The target is the bacterial plasmid maintenance system killer protein.

Target sequence: MEMRFKDDVLERLESDARFDGGYPPQVVKKFRQRMQQIRAAQDERDLYQLHSLHCEKLKGDRSHQHSLRLNDQWRLIFELEGKGAAKVIAIVSIEDYH

Starting minibinder sequence: MSKKERKEIALKELIKLFKEYKKLFIELKKKGKASKKDEYLFYAAEEQVKEAKQGELTEEELEGEIIVAKILIKAHKKKLQ

Predicted starting complex, target first:
Amino acid sequence: MEMRFKDDVLERLESDARFDGGYPPQVVKKFRQRMQQIRAAQDERDLYQLHSLHCEKLKGDRSHQHSLRLNDQWRLIFELEGKGAAKVIAIVSIEDYH
Amino acid sequence: MSKKERKEIALKELIKLFKEYKKLFIELKKKGKASKKDEYLFYAAEEQVKEAKQGELTEEELEGEIIVAKILIKAHKKKLQ
């Protein structure tokens, strides 16, 4: 998939191996793994086939946003762009889901 | 079947798929058709397989890597057509 970042911190988190953005090391490692998986995917359907990611649409005012799992505590928030099966993903935030 | 046995089956499948993926990647590289993205994804997958062999991945994560490997195999076969 083609990727956009809505937060420059997250773009640097992927591109700069020395930068941790203030996140725990295990979250940073999982974030980078998810970036690799997203970049390998053809479209959003491939992401939803990855059951361990637990991709889901958010509710209410956030219904235009989706989450996938980084670990048991943390999720990546993203938005899908395009008609039909989305081929562009916008990376929004990393959120603590305790 | 035990959780350990399911992980061993998934690990064997991942290793088998990675061997095929690696062959396709090497062929793509020999033909000058491997992009920087293709190289990035190959070395990332190699690291994931290394971690899987060390027992660092859950069964669910192994199944996810199997799906990713199948996607990449299909994509490389198309590039080599």
């Amino acid at each position: 998939m083609e990727m956009r970042f809505k937060d420059d911190v997250l773009e640097r988190l992927e591109s700069d191996a020395r930068f941790d953005g203030g996140y725990p090391p295990q979250v940073v490692k999982k974030f980078r793994q998810r970036m690799q998986q997203i970049r390998a995917a053809q479209d959003e359907r491939d992401l939803y086939q990855l059951h361990s990611l637990h991709c889901e649409k958010l509710k209410g005012d956030r219904s235009h946003q989706h989450s996938l799992r980084l670990n048991d505590q943390w999720r990546l928030i993203f938005e899908l762009e395009g008609k039909g099966a989305a081929k562009v993903i916008a990376i929004v935030s990393i959120e603590d889901y305790h | 079947m035990s959780k350990k046995e399911r992980k061993e089956i998934a690990l064997k499948e991942l290793i088998k798929l990675f061997k095929e993926y690696k062959k396709l990647f090497i062929e793509l590289k020999k033909k000058g058709k491997a992009s920087k993205k293709d190289e990035y994804l190959f070395y990332a997958a190699e690291e994931q397989v290394k971690e899987a062999k060390q027992g660092e991945l859950t069964e669910e994560e192994l199944e996810g890597e199997i799906i990713v490997a199948k996607i990449l195999i299909k994509a490389h076969k198309k590039k080599l057509q």

All structures and changes in binding described here are computed predictions, not measurements.

Trial 1 makes the binder replacements L41F+I71L. L41, in helix 2, rests against target R39 and A40, and I71, in helix 3, against target D46. For this variant, predicted affinity falls sharply relative to the starting design, which serves as the baseline. The binder can no longer be placed reliably. The phenylalanine ring may crowd the target helix, but its effect cannot be separated from that of I71L.

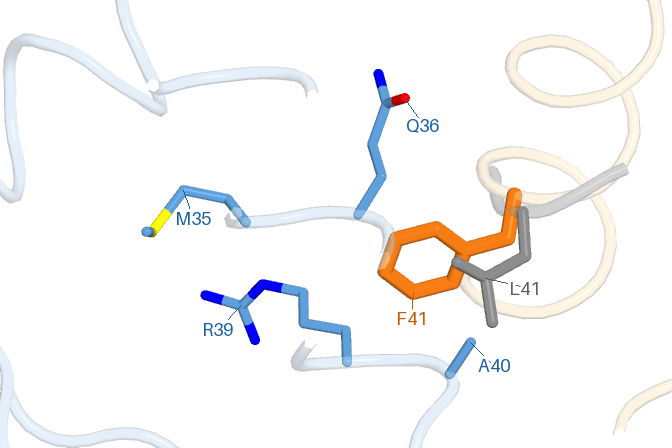
L41F overlaid on the baseline pose, with the old side chain in gray, the new one in orange and target M35, Q36, R39 and A40 in blue. In every panel, a dashed line is a polar contact in that particular model; the discussion ignores those that don't recur across predictions.

Trial 2 tests E51L+E65V. In the binder, E51 (helix 2) forms a salt bridge with target K29, and E65 (helix 3) a hydrogen bond with target Q37. The sequence containing both replacements is predicted to bind more loosely than the baseline. Neither new side chain keeps a steady contact, although binder E60 gains a salt bridge to target R69. Giving up polar interactions without gaining packing probably explains the loss.

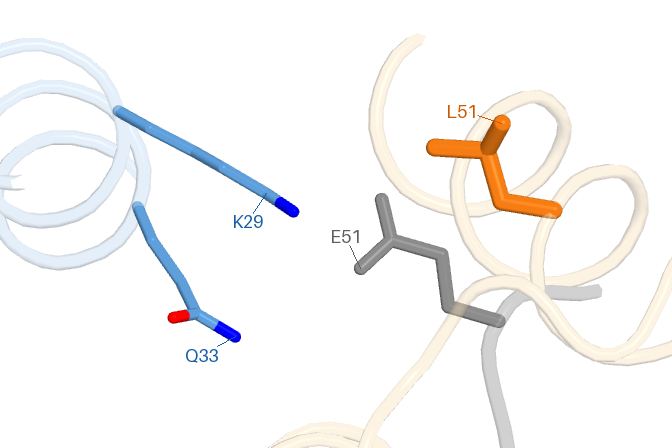
E51L with target K29 and Q33.

Trial 3 places Y40K+A44E in helix 2, where Y40 lies against target Q36 and R39, and A44 against Q36. The modeled complex suggests that the pair loosens binding versus the baseline. Binder E44 packs against and hydrogen-bonds to target Q36, but K40 finds no stable partner. New polar links from binder E60 to target R69 and from E65 to target Q33 do not compensate, perhaps because the lost aromatic packing matters more.

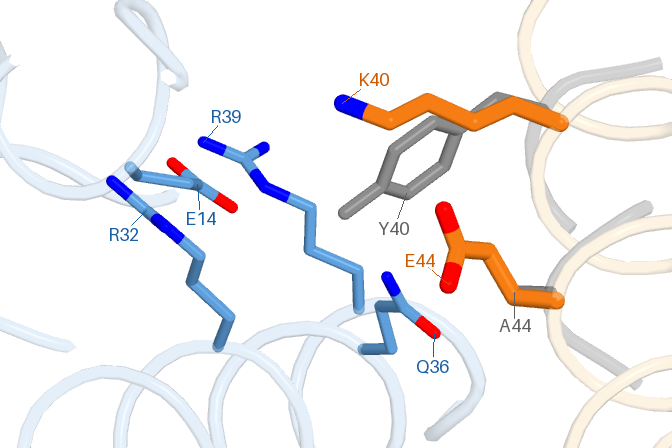
Y40K+A44E with target E14, R32, Q36 and R39.

Trial 4, E51R+L72M, changes the glutamate paired with target K29 and a helix 3 leucine that touches target A40. The affinity prediction is a steep decline from the baseline. No dependable binding geometry emerges. Arginine could repel target K29, and the flexible methionine could fit less well, but neither is tested alone.

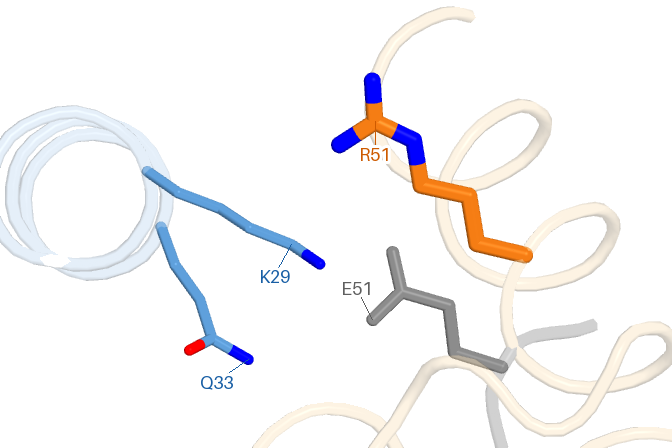
E51R with target K29 and Q33.

Trial 5 makes the single replacement L41Y at the contact with target R39 and A40. For this variant, computed affinity drops far below the baseline. The complex is too uncertain to assign contacts. Together with trial 1, this suggests that an aromatic ring is too bulky for the space leucine occupies against the target helix.

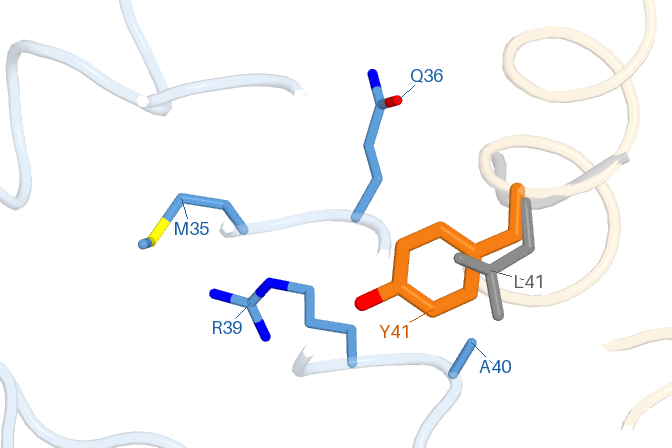
L41Y overlaid on the baseline pose, with target M35, Q36, R39 and A40.

Trial 6 introduces E51D+I71P at the binder residues that meet target K29 and D46, respectively. This sequence is expected to bind much more loosely than the baseline. The model settles on no clear arrangement of the two proteins. Proline lacks the backbone NH needed for helical hydrogen bonding and may distort helix 3, while the shorter aspartate may reach target K29 less easily.

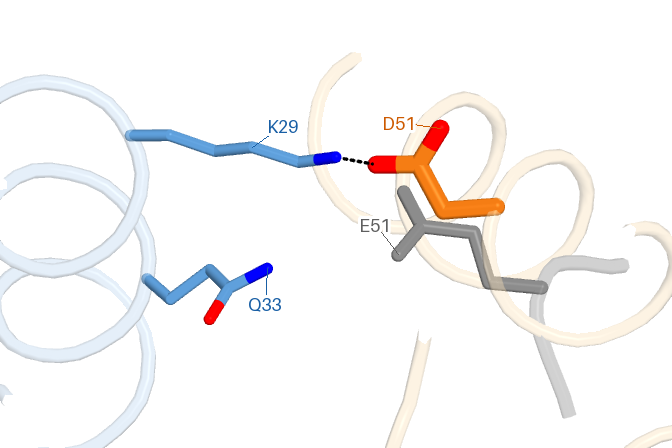
E51D with target K29 and Q33.

Trial 7 tests L41I, exchanging the leucine beside target R39 and A40 for its isomer. The modeled complex indicates looser binding than in the baseline. I41 touches the same residues, but binder K37 leaves target R39 for a salt bridge with target E2, and binder Y40 loses contact with target Q36. Branching closer to the backbone may shift how helix 2 sits, implying that shape matters here as well as hydrophobicity.

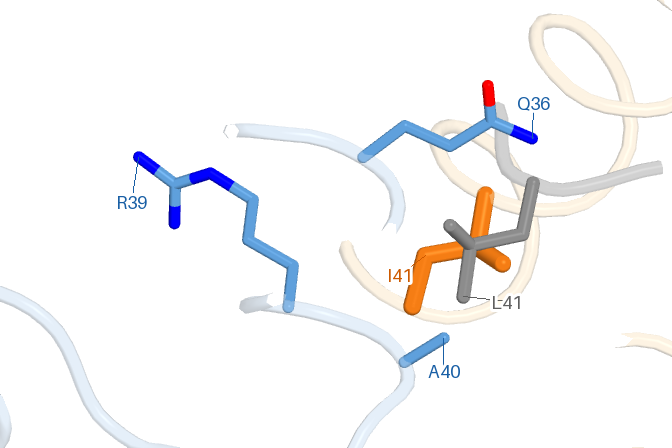
L41I with target Q36, R39 and A40.

Trial 8 applies E65Q to the helix 3 glutamate that hydrogen-bonds to target Q37. The affinity prediction is an improvement, and this variant becomes the baseline. Q65 bonds to target Q36 instead. Elsewhere, the binder gains hydrogen bonds from the E56 backbone to target K29 and from E61 to target Q33, plus a salt bridge from E60 to target R69, while Y40 stops packing against target Q36. A neutral amide can both donate and accept hydrogen bonds, which may suit this glutamine-rich surface better than a carboxylate does.

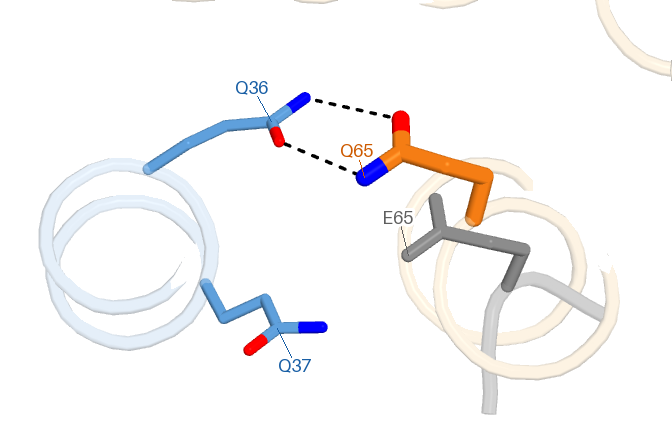
E65Q with target Q36 and Q37.

Trial 9 adds V68E+L72F to helix 3. In the current baseline, V68 sits against target Q37 and L72 against target A40. For this variant, predicted affinity falls steeply. No trustworthy placement of the binder is found. Partly burying a charge and enlarging a closely packed side chain could each be costly.

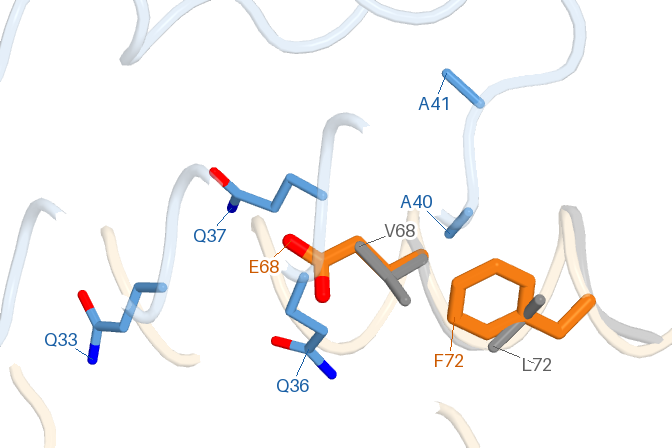
V68E+L72F overlaid on the baseline pose, with target Q33, Q36, Q37, A40 and A41.

Trial 10 tests L41Q+I71N. Binder L41 now contacts target Q36, R39 and A40, and I71 still contacts target D46. The sequence carrying these amides is predicted to bind far more weakly than the baseline. Its interface is unresolved. A plausible cause is the loss of nonpolar packing, since amides are costly to remove from water unless they find hydrogen-bond partners.

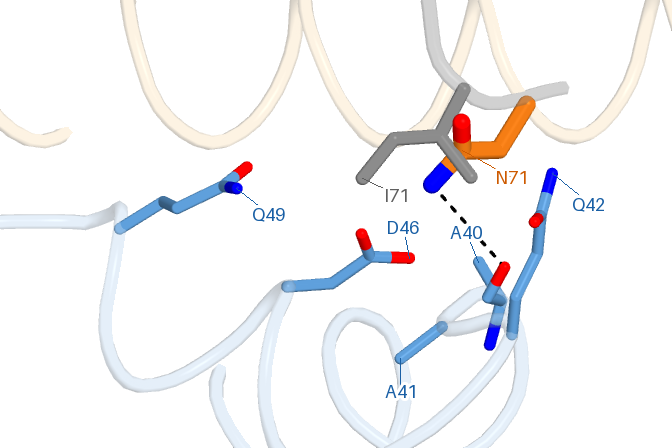
I71N with target A40, A41, Q42, D46 and Q49.

Trial 11 introduces K37S+L72N. Binder K37, in helix 2, lies along target R39 and hydrogen-bonds to its backbone, while L72 covers target A40. Modeling suggests that the pair greatly loosens binding versus the baseline. New contacts cannot be assigned with confidence. Serine is probably too short to reach the target backbone, and asparagine may be a poor match for an alanine methyl group.

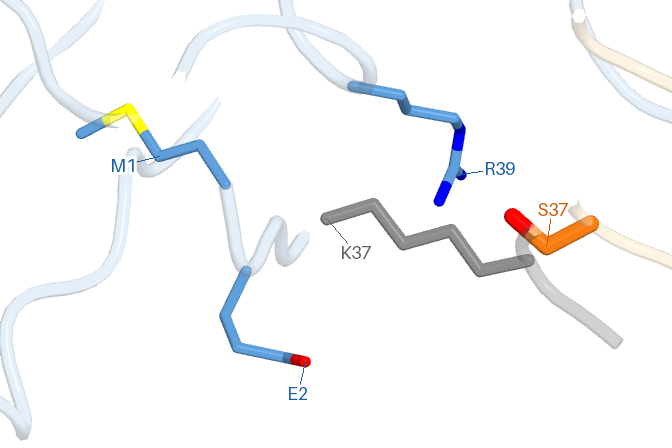
K37S with target M1, E2 and R39.

Trial 12 makes L57F+E60S. The binder loop residue L57 only grazes target K29 and Q33, whereas E60, in helix 3, touches target S52 and pairs with target R69. The computed result is a large decline in affinity from the baseline. F57 makes only marginal contact with target Q33, as does S60 with target S52, and binder Q48 and E61 lose their hydrogen bonds to target Q33. The penalty may reflect this wider loosening as well as the missing salt bridge.

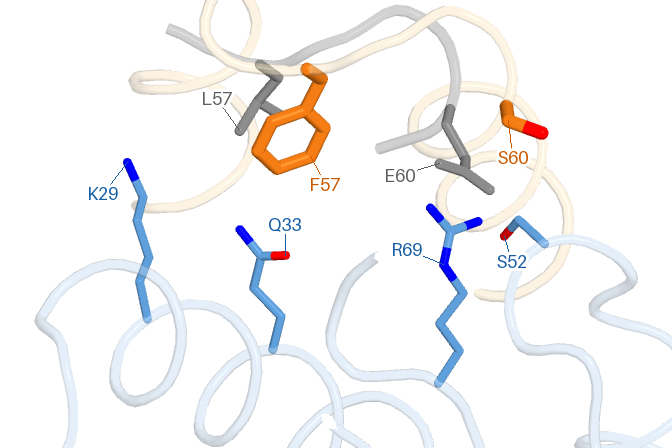
L57F+E60S with target K29, Q33, S52 and R69.

Trial 13 places A45T+E51F in helix 2. A45 scarcely reaches target Q36, and E51 forms the salt bridge with target K29. For this variant, predicted affinity rises, and both replacements join E65Q in the baseline. T45 hydrogen-bonds to target Q36, and F51 packs against target K29. Binder E56 exchanges its backbone bond to that lysine for a salt bridge, and Q48 gains packing with target Q33, although the polar links from E60 to target R69 and from E61 to target Q33 disappear. The ring may cover the lysine's hydrocarbon stem while E56 satisfies its charge, but the gain could equally come from threonine.

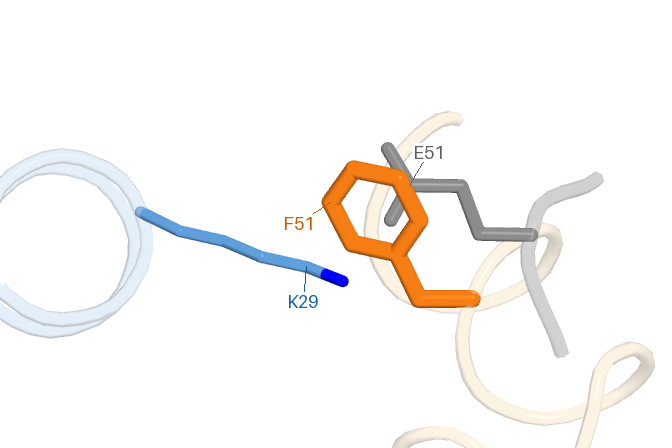
E51F with target K29.

Trial 14, L72V, shortens the helix 3 side chain lying against target A40. This sequence is predicted to bind about as tightly as the baseline, which is retained. V72 only brushes target A40, but binder V68 now packs there, while L41 loses contact with target R39. The neighboring valine may make up for the smaller side chain.

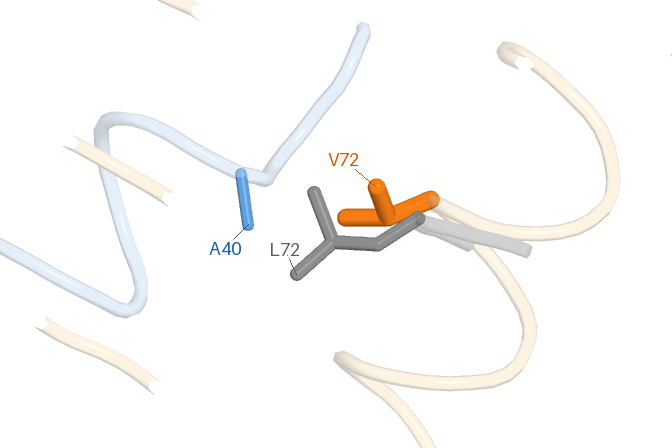
L72V with target A40.

Trial 15 tests T45I+Q48F in helix 2. T45 hydrogen-bonds to target Q36, and Q48 both bonds to and rests against target Q33. The modeled complex points to weaker binding than in the baseline. I45 touches target Q36, and F48 spreads across target K29, R32, Q33 and Q36, but the packing of binder F51 and the salt bridge of E56 with target K29 are lost. Even with some new polar contacts elsewhere, broader nonpolar coverage seems not to repay these losses and the missing side-chain hydrogen bonds.

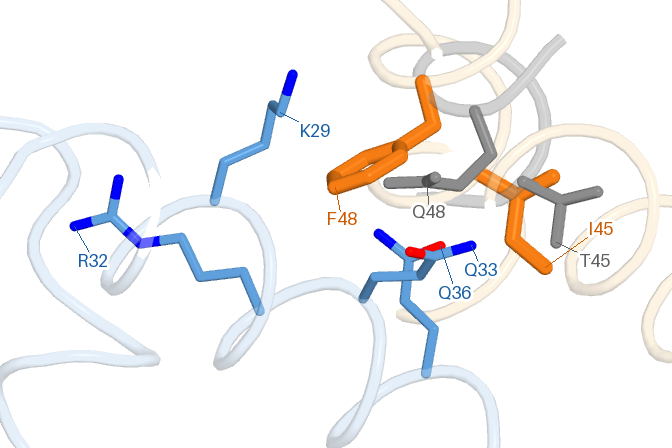
T45I+Q48F with target K29, R32, Q33 and Q36.

Trial 16 applies Q48Y alone to the glutamine that engages target Q33. The affinity prediction is a decline from the baseline. Y48 bonds to the backbone of target Q33 and packs against Q33 and Q36, but binder A44 loses its packing with target Q36. The F51 packing and E56 salt bridge with target K29 again vanish, suggesting that a ring at binder position 48 disturbs its neighbors.

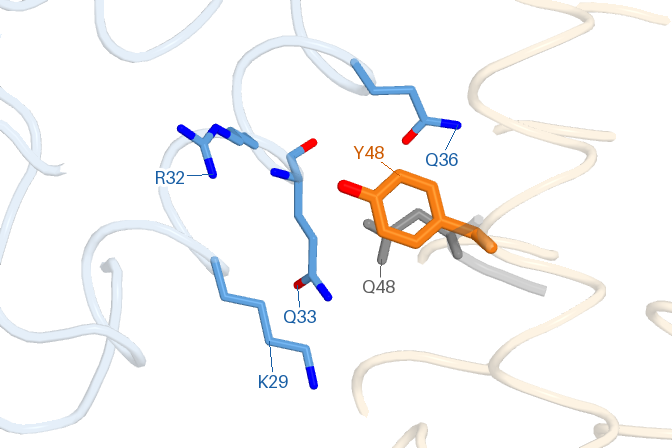
Q48Y with target K29, R32, Q33 and Q36.

Trial 17 makes E61D in helix 3, where E61 forms a salt bridge with target K30 and touches target Q33. For this variant, predicted affinity stays roughly level, and the baseline is kept. D61 pairs with both target K30 and R34 but no longer packs against Q33, changes that may offset each other.

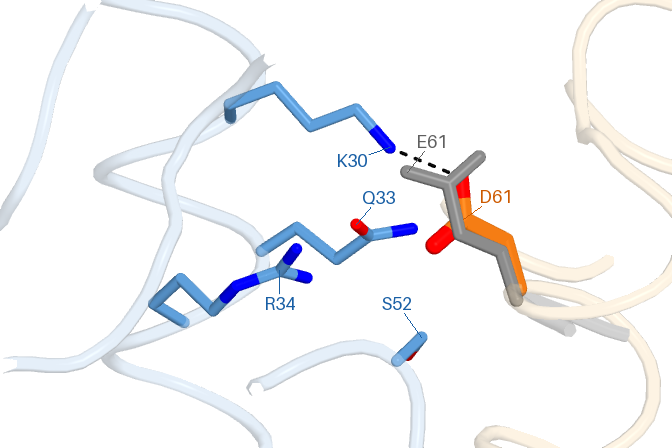
E61D with target K30, Q33, R34 and S52.

The best design overall is A45T+E51F+E65Q, which has a confidently modeled interface and is predicted to bind far better than the starting design.

Final sequence: MSKKERKEIALKELIKLFKEYKKLFIELKKKGKASKKDEYLFYATEEQVKFAKQGELTEEELEGQIIVAKILIKAHKKKLQ

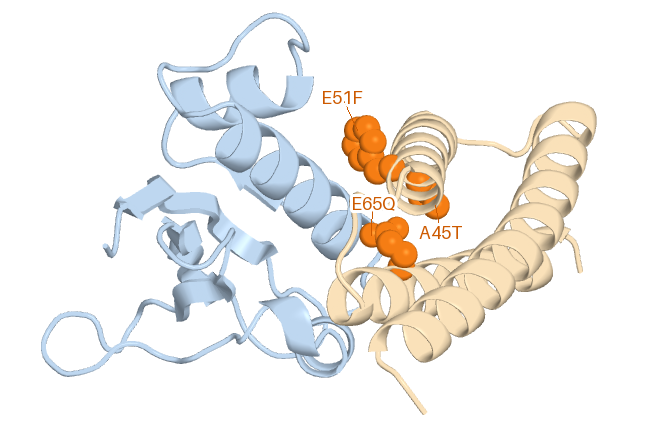
The final complex, with the target in pale blue, the binder in pale orange and the side chains of A45T+E51F+E65Q as orange spheres.

The predictions favor a binder that presents aliphatic side chains to the target surface around A40, D46 and L50, here L41, I67, V68, I71 and L72. Binder position 41 shows the clearest preference, with leucine outperforming both isoleucine and tyrosine, whereas position 72 tolerates valine. Nearby, the long K37 and aromatic Y40 of the binder hold target R39, and Y40 also hydrogen-bonds to target E14.

Opposite target Q33 and Q36, the predictions favor neutral hydrogen-bonding residues, namely binder T45, Q48 and Q65, alongside the small A44. Of the retained replacements, only E65Q is shown to help on its own. The target's lysines are matched by binder F51 and the acidic E56 at K29, and by either acid at binder position 61 at K30.

The predictions disfavor aromatic rings at binder positions 41 and 48. On the weaker evidence of paired replacements, they also disfavor polar residues or proline in the aliphatic patch, a positive charge facing target K29, and shortening binder K37 or E60 to serine.